The target is glutamyl-tRNA amidotransferase from bacteria.

Target sequence: MSIKDRLKEDLKSAMRGAQSDPQQKIRLSTIRLLNADIKNVEIMKKAELTDEEVIAVIQRQIKSRKDSIEQYGKGGRRDLVEKEEKEAAVLLDYLPEQLSDEELKTLVEEAIRETGATSPKDMGKVMGALMPRVKGKAEGGRVSKMASELLKG

Starting minibinder sequence: YDDDGGLSVAEARRIEAAVERAIRRGEPIPPEVEEIFAANPSAYGSRLYHNYLAFQEQLRAGRSLSDADVEAFRNYVQRAKDRAGLRERLAAD

Predicted starting complex, target first:
């Protein structure tokens, strides 16, 4: 069953529960927002997205919510932080199991070794070797940050 | 993409009003919206801008937008207004 098929079924389930359950209401609105984003990307690309491309959309939406959590937290907007956290949790259910920091570090160290990278100027070579192995299992900004830190040290 | 593109609250409200009016009338979004984005080049990478592009393509083709599409746009506008409002409050301090 594709992620898009899961989203279609979960939309129906959330619609049934949203009248009486505030958590299902958040789930419904989150799924609707994700489906709209997927549709917009498909319109602009003029092609249906694969599961891998849907995962990338989901990962970007999660990253956006984490950025908002940080900003709203700085501004003392606990109400918005809680909403963003609940939405991010809904989205996480659609991703494959994410790599732990230890697992990601191991893969980054292997990519550095394979490419012979010695400094941050070699980042492109490291990321080129690394991305096929982490795609869908770790968000790209997290991967690049860890690679950057390891190349400095 | 970021969510807000660095727009002011006033700019986000102008976009909202123009797009909502275009949706209700079934007409293409007026050039005022593109002018706002042109004055804020950092917004071209935002989700709000990408929503605007998709909506404009559909409206120019004579197609109506679904309730889900309109709900998502309203959500992105609200996120932009919340982010801009926070920035403006903090800058006033």
């Amino acid at each position: 069953m594709s992620i898009k098929d899961r989203l279609k079924e979960d939309l129906k389930s959330a619609m049934r529960g949203a009248q009486s359950d505030p958590q299902q209401k958040i789930r419904l609105s989150t799924i609707r927002l994700l489906n709209a984003d997927i549709k917009n990307v498909e319109i602009m690309k003029k092609a249906e997205l694969t599961d891998e491309e849907v995962i990338a959309v989901i990962q970007r939406q999660i990253k956006s919510r984490k950025d908002s959590i940080e900003q709203y937290g700085k501004g003392g907007r606990r109400d918005l932080v809680e909403k963003e956290e609940k939405e991010a949790a809904v989205l996480l259910d659609y991703l494959p199991e994410q790599l732990s920091d230890e697992e990601l570090k191991t893969l980054v160290e292997e990519a550095i070794r394979e490419t012979g990278a010695t400094s941050p100027k070699d980042m492109g070579k490291v990321m080129g070797a690394l991305m096929p192995r982490v795609k869908g299992k770790a968000e790209g900004g997290r991967v690049s940050k860890m690679a950057s830190e390891l190349l400095k040290g | 993409y970021d969510d807000d593109g660095g727009l002011s609250v006033a700019e986000a409200r102008r976009i909202e009003a123009a797009v909502e009016r275009a949706i209700r009338r079934g007409e293409p979004i007026p050039p005022e919206v593109e002018e706002i984005f042109a004055a804020n080049p950092s917004a071209y990478g935002s989700r709000l801008y990408h929503n605007y592009l998709a909506f404009q393509e559909q409206l120019r083709a004579g197609r109506s937008l679904s309730d889900a599409d309109v709900e998502a746009f309203r959500n992105y506008v609200q996120r932009a207004k919340d982010r801009a409002g926070l920035r403006e409050r903090l800058a006033a301090d």

All structures and binding changes here are computed predictions, not measurements.

Against the starting design, glutamate in place of Arg47 and arginine in place of Leu86 are predicted to make a poorer binder. The mutations alter charge on the binder's fourth and fifth helices, but neither design docks reliably enough for contacts to explain the loss.

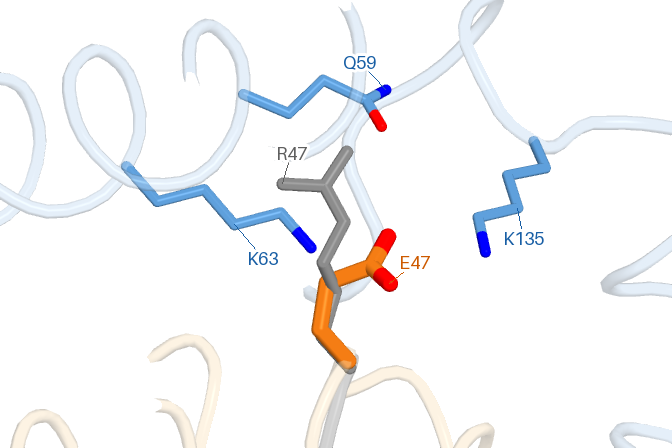
Glutamate (orange) in place of Arg47 (gray), with target Gln59, Lys63 and Lys135 (blue) and the old binder overlaid on the new pose. The close-ups each come from a single predicted structure, whose polar contacts are dashed; a bond that most other predictions lack is treated as absent in the text.

With methionine in place of Arg47 and proline in place of Leu86, the complex is expected to form less readily than with the starting design. Proline tends to disrupt helices, though the binder's placement remains too uncertain to assign a cause.

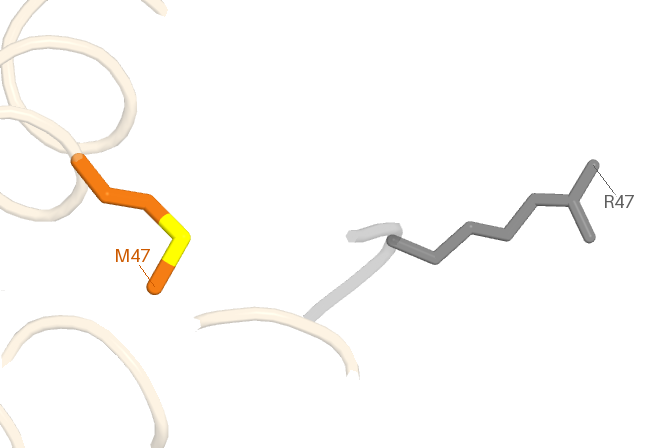
Methionine in place of Arg47, the old binder overlaid on the new pose, with no target residue nearby.

The binder with leucine in place of Glu57 and lysine in place of Glu71 is predicted to bind less avidly than the starting design. Helices 4 and 5 each lose an acid, but there are no dependable contacts to interpret.

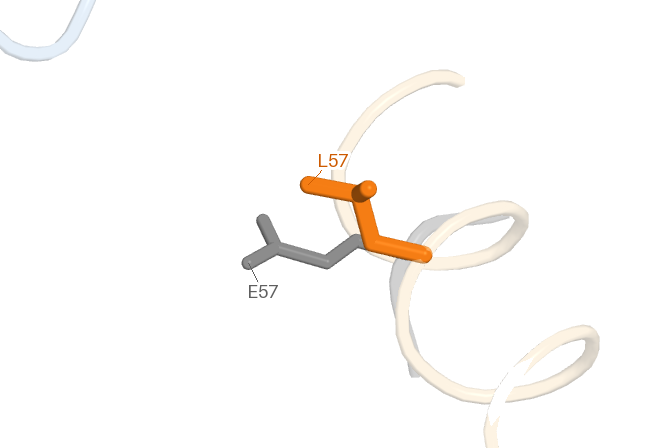
Leucine in place of Glu57, similarly overlaid, with no target residue nearby.

If glutamate is introduced in place of Ala68 and lysine in place of Arg83, predicted binding improves greatly. The binder now adopts a well-defined position. On helix 5, Glu68 forms a salt bridge with target Arg32 and touches Leu11, while Lys83 hydrogen-bonds to target Ser68 and lies against Tyr72. These widely spaced anchors may hold the helix in register, although their contributions cannot be separated. Both mutations are carried forward.

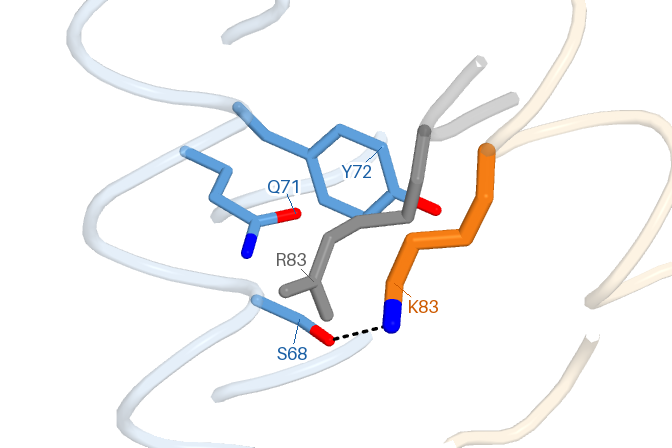
Lysine in place of Arg83, with target Ser68, Gln71 and Tyr72.

With lysine in place of Arg47 and glutamine in place of Glu71, affinity is expected to fall below that of the best design so far. Position 47 keeps its salt bridge to target Asp37, and position 71 still rests on target Arg32, so the contacts leave the decline unexplained.

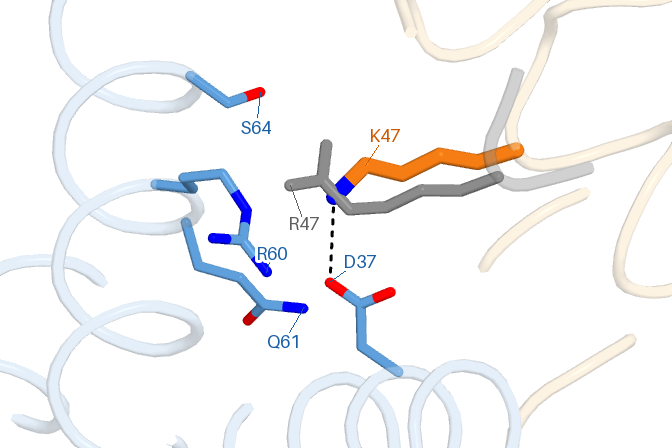
Lysine in place of Arg47, with target Asp37, Arg60, Gln61 and Ser64.

The predicted effect of asparagine in place of Asp3 and valine in place of Arg89 is to reduce binding. Asp3, in a binder loop, only grazes the target, whereas Arg89 hydrogen-bonds to the backbone of target Gly75. Neither replacement keeps a steady contact, and binder Tyr76 loses its bond to target Gln61. The missing hydrogen bonds plausibly contribute.

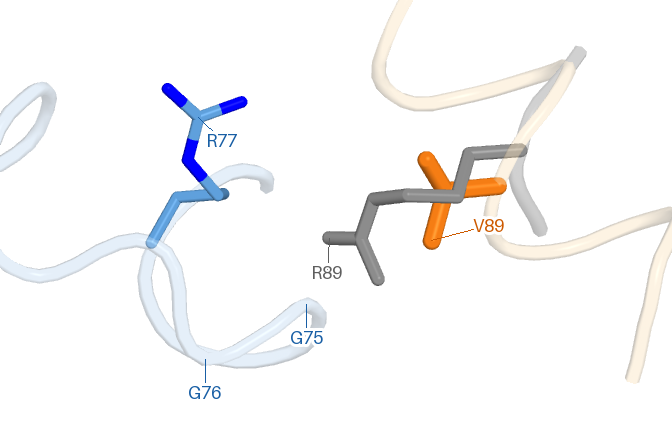
Valine in place of Arg89, with target Gly75, Gly76 and Arg77.

Against the best design so far, valine in place of Ala54 and isoleucine in place of Asp82 are predicted to give a poorer binder. Val54 gains packing against target Asn40 and Ile43, and Ile82 reaches target Tyr72 as well as Leu80. However, binder Glu68 loses its salt bridge to target Arg32, suggesting that the local gains come at a cost elsewhere.

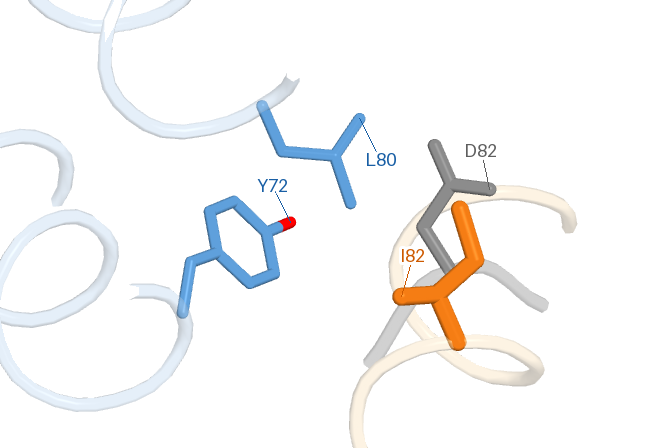
Isoleucine in place of Asp82, with target Tyr72 and Leu80.

With tryptophan in place of Arg79 and lysine in place of Leu90, the modelled complex forms far less readily. Arg79 had paired with target Glu84 and Glu87, and Leu90 had covered target Gly75; the variant has no reliable placement. A bulky neutral ring cannot replace those salt bridges, though either mutation could be responsible.

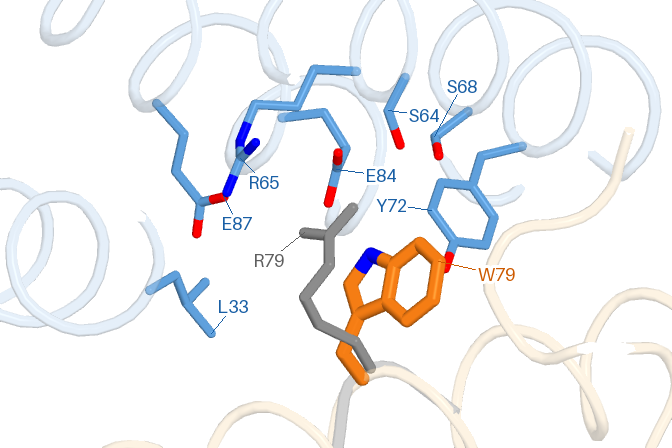
Tryptophan in place of Arg79, overlaid on the earlier pose, with target residues including Arg65, Glu84 and Glu87.

A binder with serine in place of Tyr76, leucine in place of Arg79, glutamate in place of Asp82 and isoleucine in place of Leu86 is expected to bind far less avidly. Its docking becomes uncertain. The original side chains span the target from Leu33 and Gln61 to Tyr72 and Leu80, and removing the charge of binder Arg79 is one plausible cause among several.

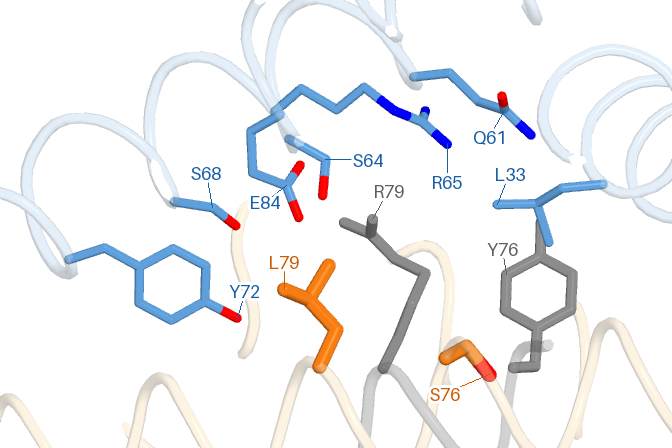
Leucine in place of Arg79 and serine in place of Tyr76, with target residues including Leu33, Gln61 and Glu84.

If phenylalanine is introduced in place of Tyr76 and alanine in place of Leu86, predicted binding stays about the same. Phe76 gives up hydrogen bonds to target Gln61 and the Leu33 backbone but lies against Leu33 and Ala36. Ala86 still meets target Tyr72, and binder Lys83 and Leu90 gain contacts that may compensate. The hydroxyl appears dispensable here, but neither mutation is kept.

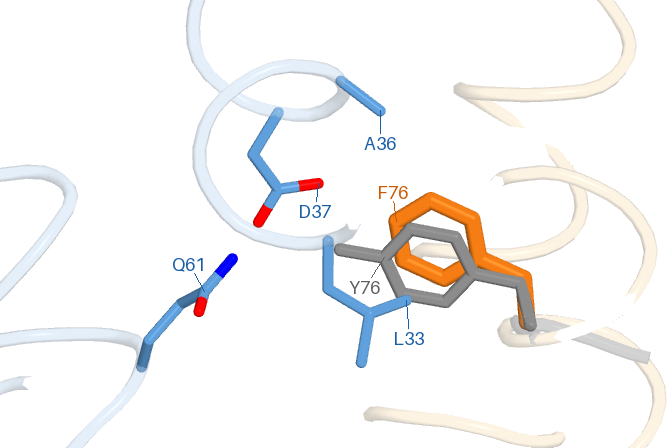
Phenylalanine in place of Tyr76, with target Leu33, Ala36, Asp37 and Gln61.

With tyrosine in place of Asp69 and glutamine in place of Arg79, affinity is expected to drop sharply. Position 69 trades a salt bridge with target Lys39 for contacts with Asn40 and Ile43. Gln79 merely brushes target Tyr72 and Glu84, again suggesting that the acidic patch needs a positive partner.

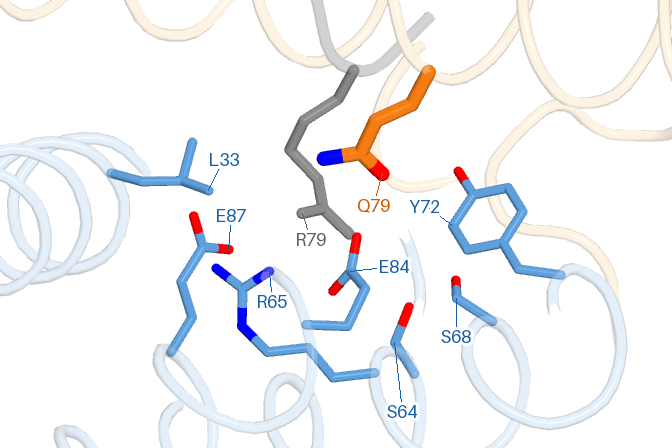
Glutamine in place of Arg79, with target residues including Tyr72, Glu84 and Glu87.

The predicted effect of glutamine in place of Asp69 and isoleucine in place of Leu86 is to improve binding. Gln69 rests against target Lys39 without the former salt bridge, and Ile86 keeps target Tyr72 and Gly75 while releasing Gln71. The benefit may be indirect, since binder Leu53 and Ala54 now pack against target Met44 and Asn40, and binder Asp3 hydrogen-bonds to target Ser64. Both mutations are carried forward.

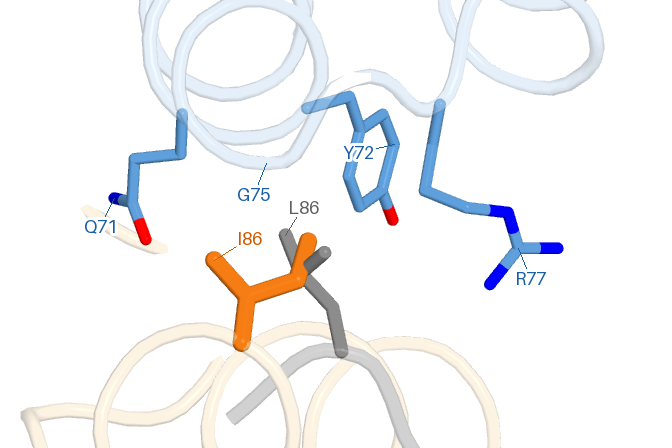
Isoleucine in place of Leu86, with target Gln71, Tyr72, Gly75 and Arg77.

Against this design, glutamine in place of Arg47, threonine in place of Ala54, valine in place of Tyr76 and lysine in place of Arg79 are predicted to leave binding essentially unchanged. Gln47 forfeits the salt bridge to target Asp37, Val76 makes no lasting contact, and Thr54 packs as alanine did. Lys79 still pairs with target Glu84, which may explain why it is tolerated. None of these mutations is kept.

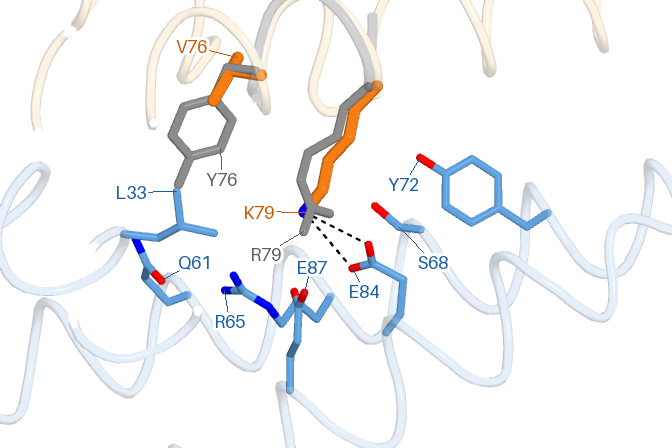
Lysine in place of Arg79 and valine in place of Tyr76, with target residues including Leu33, Glu84 and Glu87.

With leucine in place of Glu68, isoleucine in place of Ala72, aspartate in place of Tyr76 and isoleucine in place of Arg87, the complex is expected to form far less readily. Leu68 still meets target Arg32, Ile72 gains packing against target Leu33 and Ala36, and position 87 stays peripheral. Asp76 loses the tyrosine's contacts, but so did the tolerated valine. A negative charge near target Asp37, or the loss of one near Arg32, may therefore matter more.

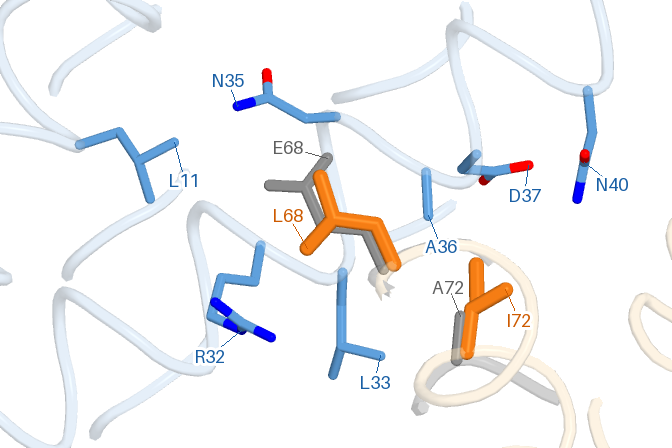
Isoleucine in place of Ala72 and leucine in place of Glu68, with target residues including Arg32, Leu33 and Ala36.

The binder with leucine in place of Arg47, arginine in place of His50, valine in place of Asn51 and arginine in place of Asn75 is predicted to bind more avidly than the best design so far. Where histidine made no steady contact, Arg50 takes over the salt bridge to target Asp37. Leu47 lies against target Arg60 and Ser64, and Val51 only skims target Asn40. Arg75 keeps contact with target Leu33 and pairs with Glu84 and Glu87, while binder Arg79 lets go of Glu87. These pairings apparently outweigh the like charges near both new arginines. All four mutations are carried forward.

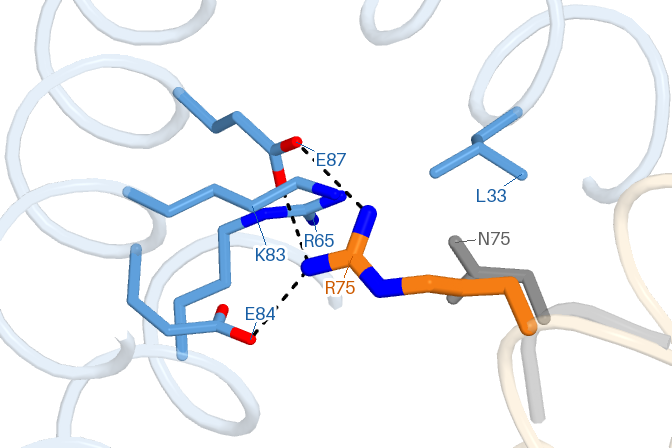
Arginine in place of Asn75, with target Leu33, Arg65, Lys83, Glu84 and Glu87.

If methionine is introduced in place of Gln58, proline in place of Asp67, lysine in place of Ile86 and valine in place of Leu90, predicted binding weakens greatly, and the binder no longer docks reliably. Beforehand, Gln58 rests on target Ile43, Asp67 grazes target Arg32, and Ile86 and Leu90 together cover target Tyr72, Lys74 and Gly75. Lysine may suit that packing poorly, and proline may disturb helix 5, but no single cause is isolated.

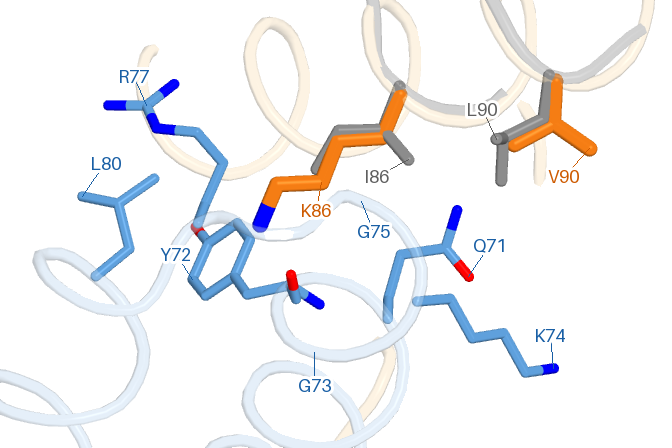
Lysine in place of Ile86 and valine in place of Leu90, overlaid on the earlier pose, with target residues including Tyr72, Lys74 and Gly75.

With histidine in place of Arg50 and leucine in place of Ile86, affinity is expected to fall steeply, and the binder's placement becomes uncertain. With leucine at binder position 47, removing Arg50 leaves target Asp37 without its positive partner. Yet the earlier Gln47 design tolerates that absence, so lost packing against target Val41 and Arg60, or the change at position 86, may also count.

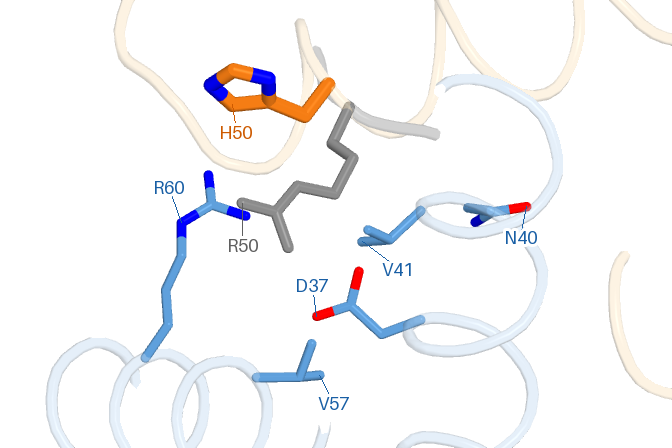
Histidine in place of Arg50, overlaid on the earlier pose, with target residues including Asp37, Val41 and Arg60.

The best design overall carries Leu47, Arg50, Val51, Glu68, Gln69, Arg75, Lys83 and Ile86, and is predicted to bind far better than the start, with a confidently modelled interface.

Final sequence: YDDDGGLSVAEARRIEAAVERAIRRGEPIPPEVEEIFAANPSAYGSLLYRVYLAFQEQLRAGRSLSDEQVEAFRRYVQRAKDKAGIRERLAAD

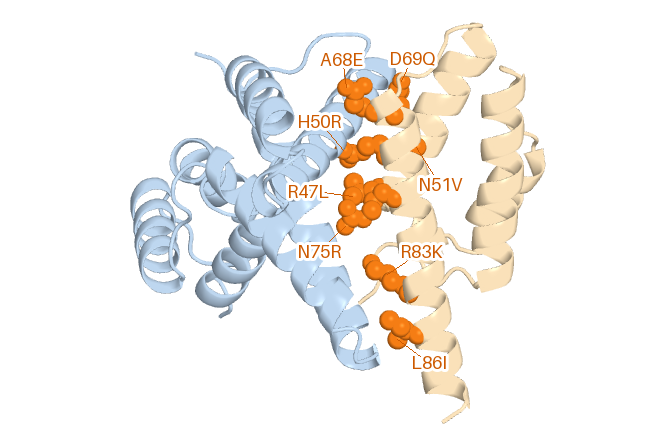
The final complex, target pale blue and binder pale orange, with side chains that differ from the start as orange spheres.

The predictions favor a binder whose fourth and fifth helices complement the target's charges: glutamates at 68 and 71 for target Arg32, arginine at 50 for target Asp37, and positive side chains at 75 and 79 near target Glu84 and Glu87. They also favor hydrogen bonds from binder Gln69, Lys83 and Arg89, and nonpolar packing from binder Leu47, Leu53, Ala54, Ile86 and Leu90. Position 76 tolerates phenylalanine or valine. Although every mutation is tested alongside others, the predictions argue against a neutral residue at 79, an acid at 76, a positive charge at 86, prolines in helix 5, and extra packing gained at the expense of the pairing with target Arg32.